Q: The target is antibiotic biosynthesis monooxygenase from Halobacteria.

Target sequence: MIVLHAVFPINPDKLDEALDLAETMVEASNEEPGVINYRAATDVGAGNLLRFFEQYEDAAAMEAHVESDHFEEFEAALPDLLAGDPDITRFDVESVSDVEL

Starting binder: DELIEEFVEELAEGGSGAYEVIRRWFREKPVPGASDEESYKEAWLRRFRLIMYAISSSELRAAIEALERGEISREEFRRIALEYLEEALARR

Predicted structure:
């Protein structure tokens, strides 16, 4: 399993537009066969930081996501939306366990 | 092409730090040839796509790991990575 955490600093004047595109990205990405979970959120302390939490079965699933039409639409908008450079971290996950409370 | 060749060379030199090279590369490399807003956006996107393919590629990941383990030479790695990335970016 592969996890991505991507952080996009959004220009505050463009935040509504960015959140609309993020909603489309989330909806379309969760329909992809190899996508386990795809979520977007804003930071509590910095509402213009758009964060994606992405879980893929394997690298092939992530590769297919990067080639998707919805990803292409989102990335084409980024130069107009961004206030700073993205920060992307890849996690290669060996095992997953639910924590029971 | 010159962008891709430079990127592949830095990946080959990074060894076990190849993914850190990818992260840093986006932030530290200038956007080439940006004389107006449209040219800047195109160059920025091309660079971003390069990074996203490098992060997501199972073939490139396997080549990086093989290079790190000494199973392939740096020359062999460059050939694999260049072919993959040039083909991937040409499809867009």
């Amino acid at each position: 399993m592969i996890v991505l955490h991507a952080v996009f600093p959004i220009n505050p004047d463009k935040l509504d537009e960015a959140l609309d595109l993020a909603e489309t990205m989330v909806e379309a990405s969760n329909e992809e066969p190899g996508v386990i979970n795809y979520r977007a959120a804003t930071d509590v302390g910095a509402g213009n930081l758009l964060r994606f939490f992405e879980q893929y079965e394997d690298a092939a699933a992530m590769e297919a996501h990067v080639e998707s039409d919805h990803f292409e639409e989102f990335e084409a908008a980024l130069p107009d939306l961004l206030a700073g450079d993205p920060d992307i971290t890849r996690f290669d996950v060996e095992s997953v366990s639910d924590v029971e409370l | 092409d010159e962008l891709i060749e430079e990127f592949v060379e830095e990946l080959a030199e990074g060894g076990s730090g190849a993914y850190e090279v990818i992260r840093r590369w986006f932030r530290e490399k200038p956007v080439p040839g940006a004389s107006d807003e449209e040219s800047y956006k195109e160059a920025w996107l091309r660079r971003f796509r390069l990074i996203m393919y490098a992060i997501s590629s199972s073939e490139l990941r396997a080549a990086i790991e093989a290079l790190e383990r000494g199973e392939i030479s740096r020359e062999e790695f460059r050939r694999i990575a260049l072919e993959y990335l040039e083909e991937a970016l040409a499809r867009r």

A: Nothing here is measured in a lab; all structures and outcomes are computed predictions.

Q: What is the predicted binding consequence of the binder mutant R23H plus I55V?

A: None. H23 trades a salt bridge with target D87 for a hydrogen bond to target I88's backbone. V55 loses I88 but keeps its backbone hydrogen bond to target R90. The starting binder remains the working design.

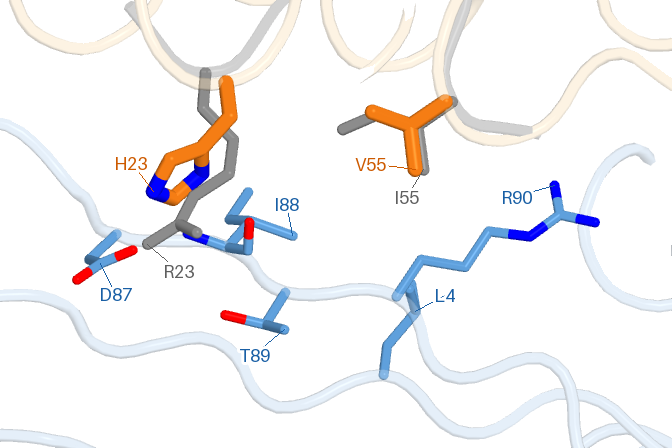
R23H and I55V near target D87, I88 and R90, with old side chains gray, new ones orange and target residues blue. In every panel, a dashed line is a polar contact in that particular model; a bond that most other predictions lack is treated as absent in the text.

Q: What do M52L and R61Y do to predicted affinity?

A: Nothing meaningful, so neither stays. L52 keeps target V66 and F71 but loses I88. Y61 still rests against target R90, shedding both arginine's repulsion there and its salt bridge with target D92, changes that may cancel.

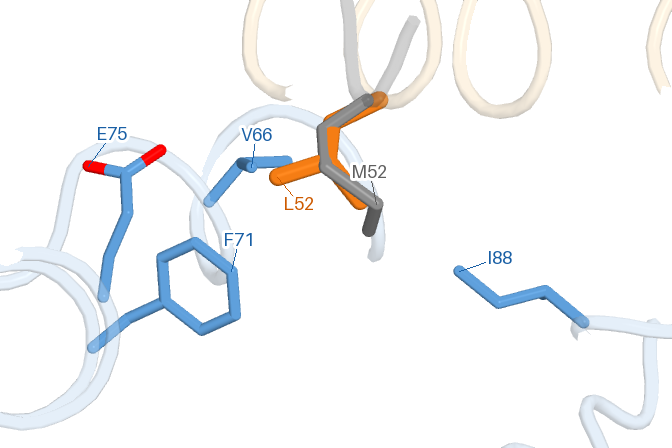
M52L beside target V66, F71 and I88.

Q: What is the impact of F26Q and L89M?

A: Predicted binding strength increases, making this the working design. Position 26 leaves target D85 and P86 for I88, whose backbone the glutamine hydrogen-bonds. Binder position 89 has no steady target contact either way, so Q26 is the likelier cause, though it is not isolated.

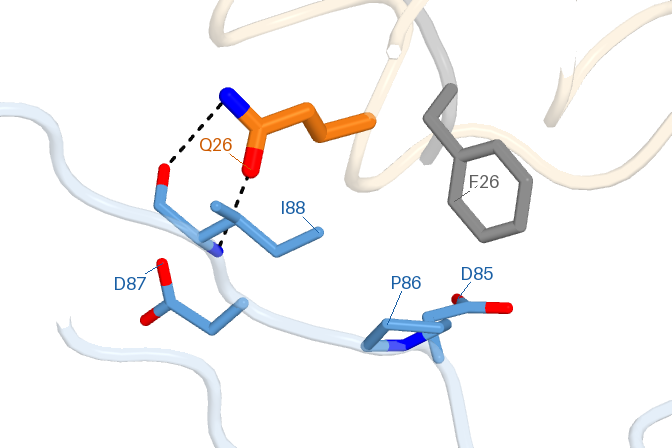
F26Q beside target D85, P86 and I88.

Q: Do S56A and R61Y bring stronger binding than the working design's?

A: Yes, stronger binding is predicted, and both stay. A56 touches target E63 as well as M62, while Y61 again removes a positive charge beside target R90. R61Y made no difference alongside M52L, so alanine or the combination may matter.

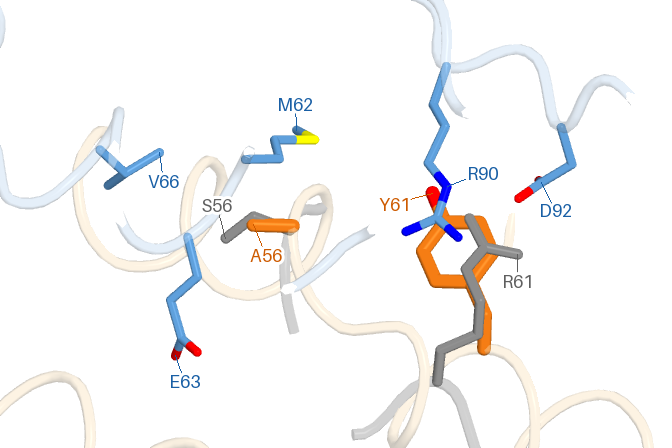
S56A and R61Y near target M62, E63 and R90.

Q: Should A56W and R91Y go into affinity maturation?

A: No; predicted binding falls sharply. W56 swaps target E63 for V66, and its bulk may displace binder M52 and Y53, which both lose contacts. Y91 forfeits salt bridges with target E63 and E67.

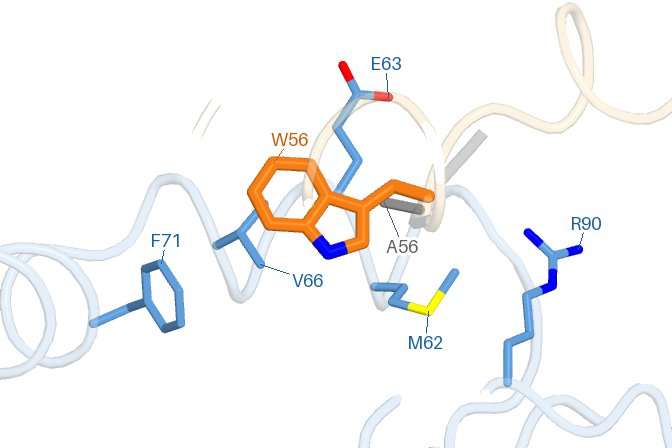
A56W beside target M62, E63 and V66.

Q: I only have budget for mutants that improve binding. Does K41V with R91K qualify?

A: It doesn't; predicted binding goes down. V41 keeps target P79 but cannot form lysine's salt bridge with D80. K91 still pairs with target E63 and E67, which points suspicion at the valine.

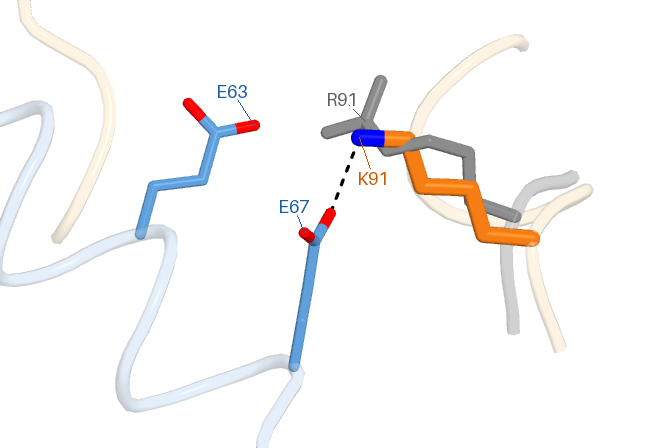
R91K beside target E63 and E67.

Q: What is predicted for binding with K41R and R49Y?

A: Decline. R41 keeps target D80 but loses P79. Y49 abandons target E75 for V66 and F71, and binder R92 also loses its E75 salt bridge. Leaving that acid without these partners may be costly. Neither mutation stays.

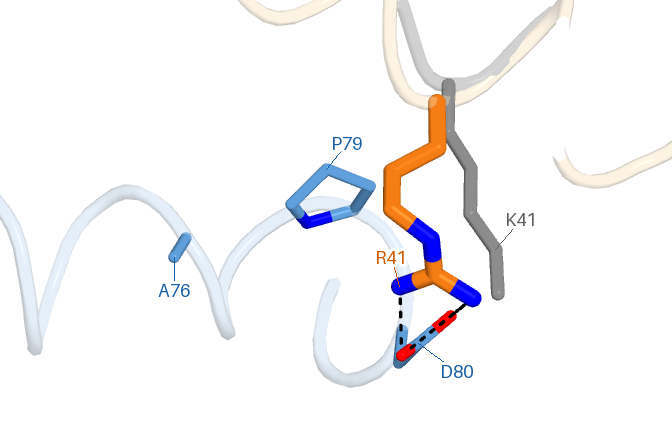
K41R beside target P79 and D80.

Q: What do F48N and I55L do to affinity?

A: They are predicted to lower it, and are dropped. F48 nestles among target F8, E75, L78, P86 and I88, whereas N48 only hydrogen-bonds to E75, probably leaving a largely hydrophobic pocket unfilled. L55 also loses packing against target L4 and R90.

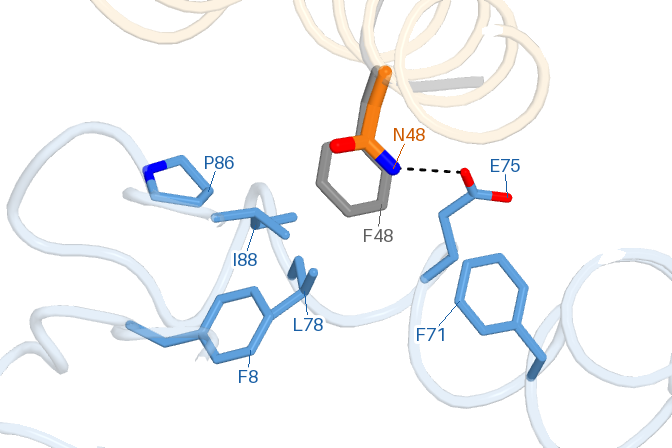
F48N among target F8, E75, L78 and I88.

Q: How do R27Q and E37Q affect binding strength?

A: It is predicted to hold, and the working design stands. Q27 trades a salt bridge with target D87 for contact with D85, while Q37 removes a negative charge near target D80. These effects may be small or offsetting.

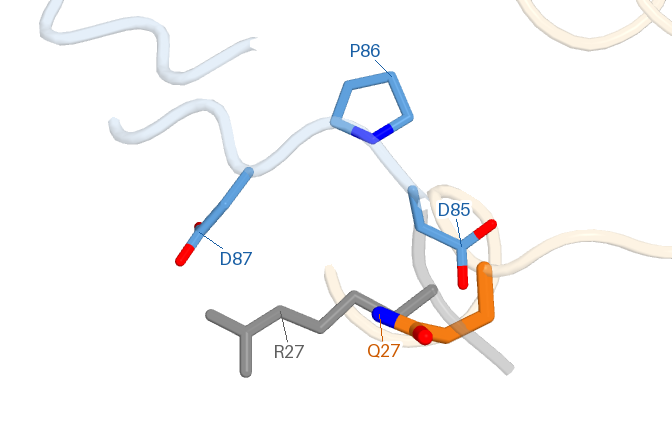
R27Q beside target D85 and D87.

Q: Do L45V and I55K bring stronger binding?

A: No; predicted binding about matches the working design's, so neither stays. V45 loses target A76 but retains E75 and P79. K55 loses target L4 but hydrogen-bonds to I88's backbone and keeps the backbone bond to R90, which may explain the tolerance.

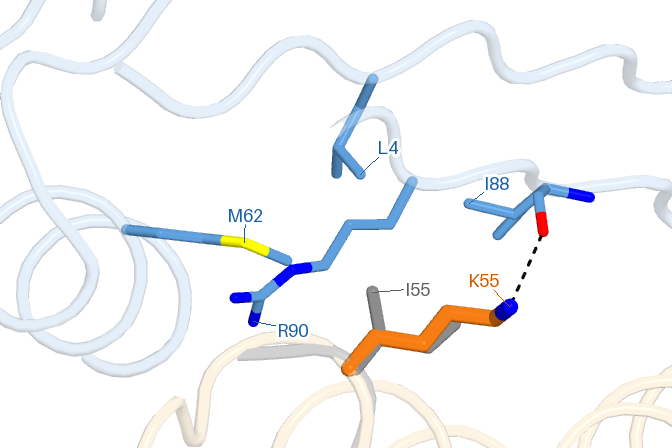
I55K beside target L4, I88 and R90.

Q: Should K41G and R49E go forward?

A: No; they are predicted to undermine binding. G41 loses the salt bridge with target D80 and only grazes P79. E49 puts a negative charge beside target E75, presumably turning attraction into repulsion.

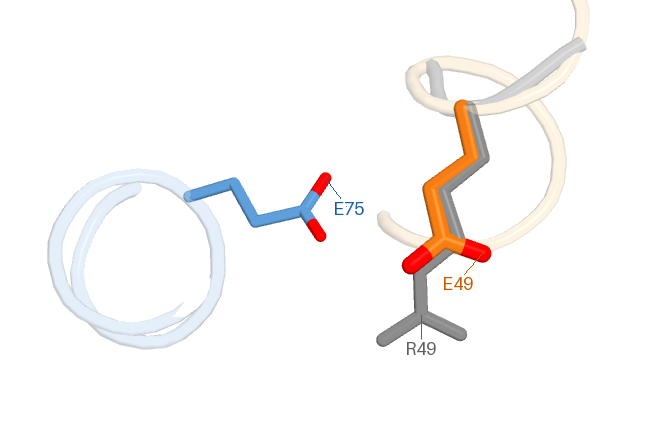
R49E beside target E75.

Q: Does R23K with K29L earn a place in my budget?

A: It does; predicted binding goes up, and both join the working design. K23 keeps arginine's links to target D87 and T89, adding packing against T89 and a hydrogen bond to I88's backbone. In a binder loop, L29 meets target P86, where lysine had no steady contact. Either could help.

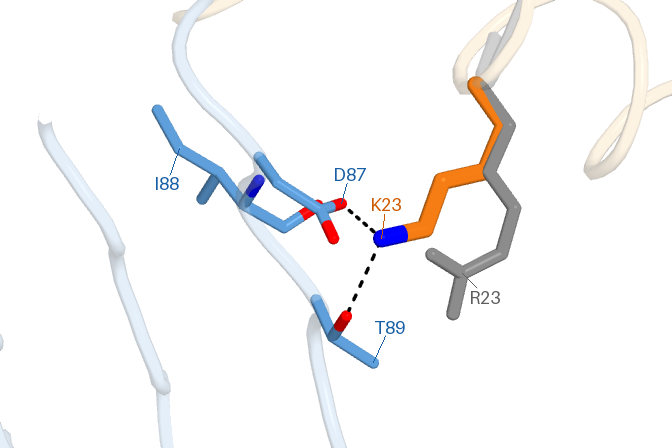
R23K beside target D87, I88 and T89.

Q: What verdict describes predicted binding with E37Q and Y61L?

A: Decline. Q37 replaces repulsion from target D80 with a hydrogen bond, and was tolerated alongside R27Q. L61 still touches target R90, but perhaps suits its flat charged group less than a ring does. Binder K23 and F48 also lose some packing. Neither mutation stays.

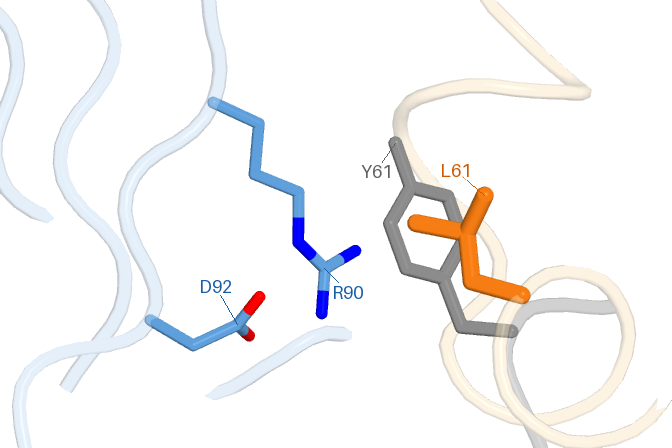
Y61L beside target R90 and D92.

Q: What do K23Y and W44Q do to affinity?

A: They lower predicted affinity greatly and are discarded. Y23 loses lysine's salt bridge and hydrogen bonds, merely brushing target D87. W44 spans target L78, P79 and L82, whereas Q44 reaches only P79. A polar anchor and a hydrophobic one seem to go together.

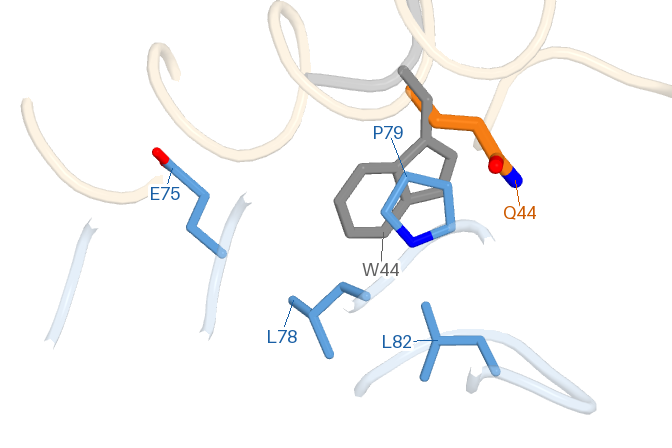
W44Q beside target L78, P79 and L82.

Q: What impact do Y40F and S58D have?

A: Predicted binding strengthens, and both are carried forward. F40 lies against target P79, as tyrosine did. D58 sits more firmly against target A59 and gains a salt bridge with R90, plausibly outweighing repulsion from target D92.

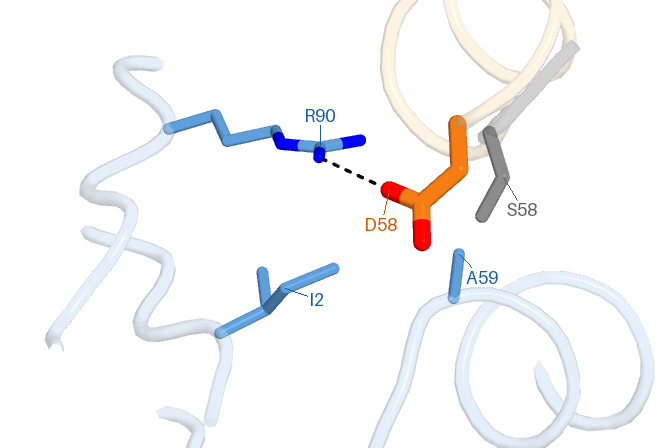
S58D beside target A59 and R90.

Q: Do K23V and R27W give stronger binding than the working design's?

A: No, predicted binding weakens greatly. V23 cannot make lysine's polar links to target D87, I88 and T89, and binder Q26, L29 and F40 lose packing. W27, like the arginine it replaces, only skims target D85, so losing K23 is the likelier cause.

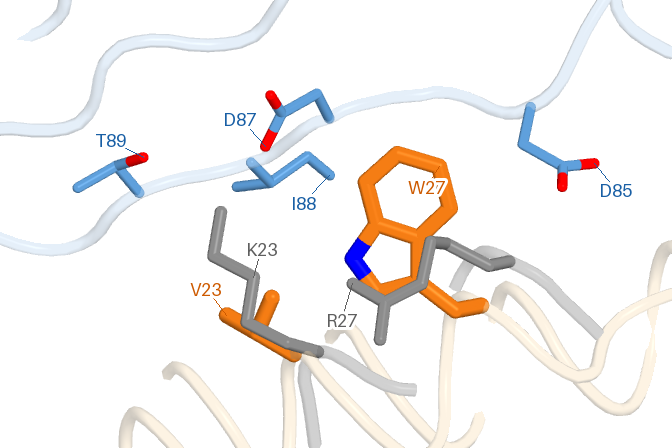
K23V and R27W near target D85, D87, I88 and T89.

Q: Should M52F and Y61Q enter affinity maturation?

A: No; they are expected to weaken binding. F52 adds target L4 to methionine's contacts, but binder Y53, I55 and A56 lose some packing, possibly through crowding. Q61 hardly reaches target R90, again suggesting that a ring helps there.

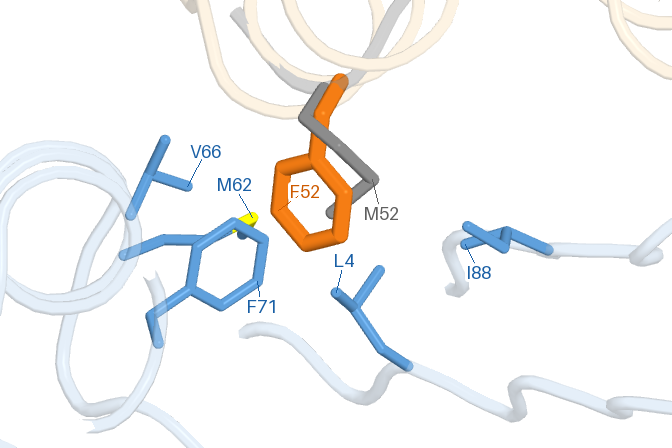
M52F among target L4, V66, F71 and I88.

Q: Which design comes out best overall?

A: The working design carrying R23K, F26Q, K29L, Y40F, S56A, S58D, R61Y and L89M. It is predicted to bind far better than the start, with a confidently modelled interface.

Final sequence: DELIEEFVEELAEGGSGAYEVIKRWQRELPVPGASDEESFKEAWLRRFRLIMYAIASDELYAAIEALERGEISREEFRRIALEYLEEAMARR

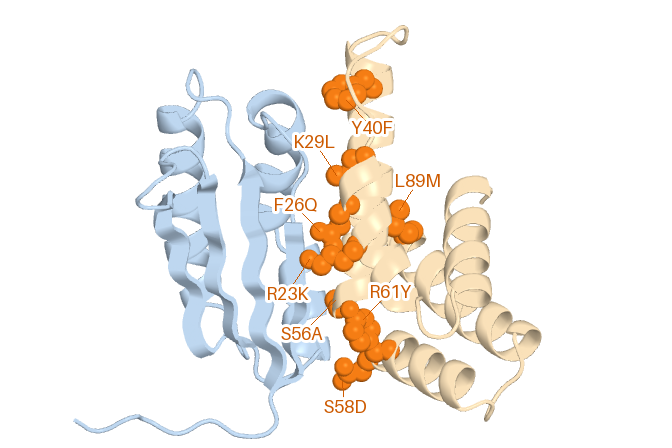
The final complex, with the target pale blue, the binder pale orange and side chains that differ from the start as orange spheres.

Q: What does this target want from a binder?

A: The predictions favor a hydrophobic face on the binder's third helix: W44 against target L78, P79 and L82, F48 against target F8, F71 and I88, M52 against target V66 and F71, and small A56 beside target M62.

Along the target's strand from D87 to R90, they favor hydrogen bonds to the backbone from binder K23, Q26 and position 55, where the side chain can vary. Nearby, nonpolar binder L29 suits target P86, while acidic D58 and aromatic Y61 suit target R90. The target's acids favor positive partners: binder K41 for D80, R49 and R92 for E75, and R91 for E63 and E67.

Because the mutations come in pairs, these individual roles are inferences. The predictions argue against removing those positive charges, placing an acid opposite target E75, making binder 44 or 48 smaller and polar, replacing K23 with valine or tyrosine, losing the ring at 61, or adding bulk at 56.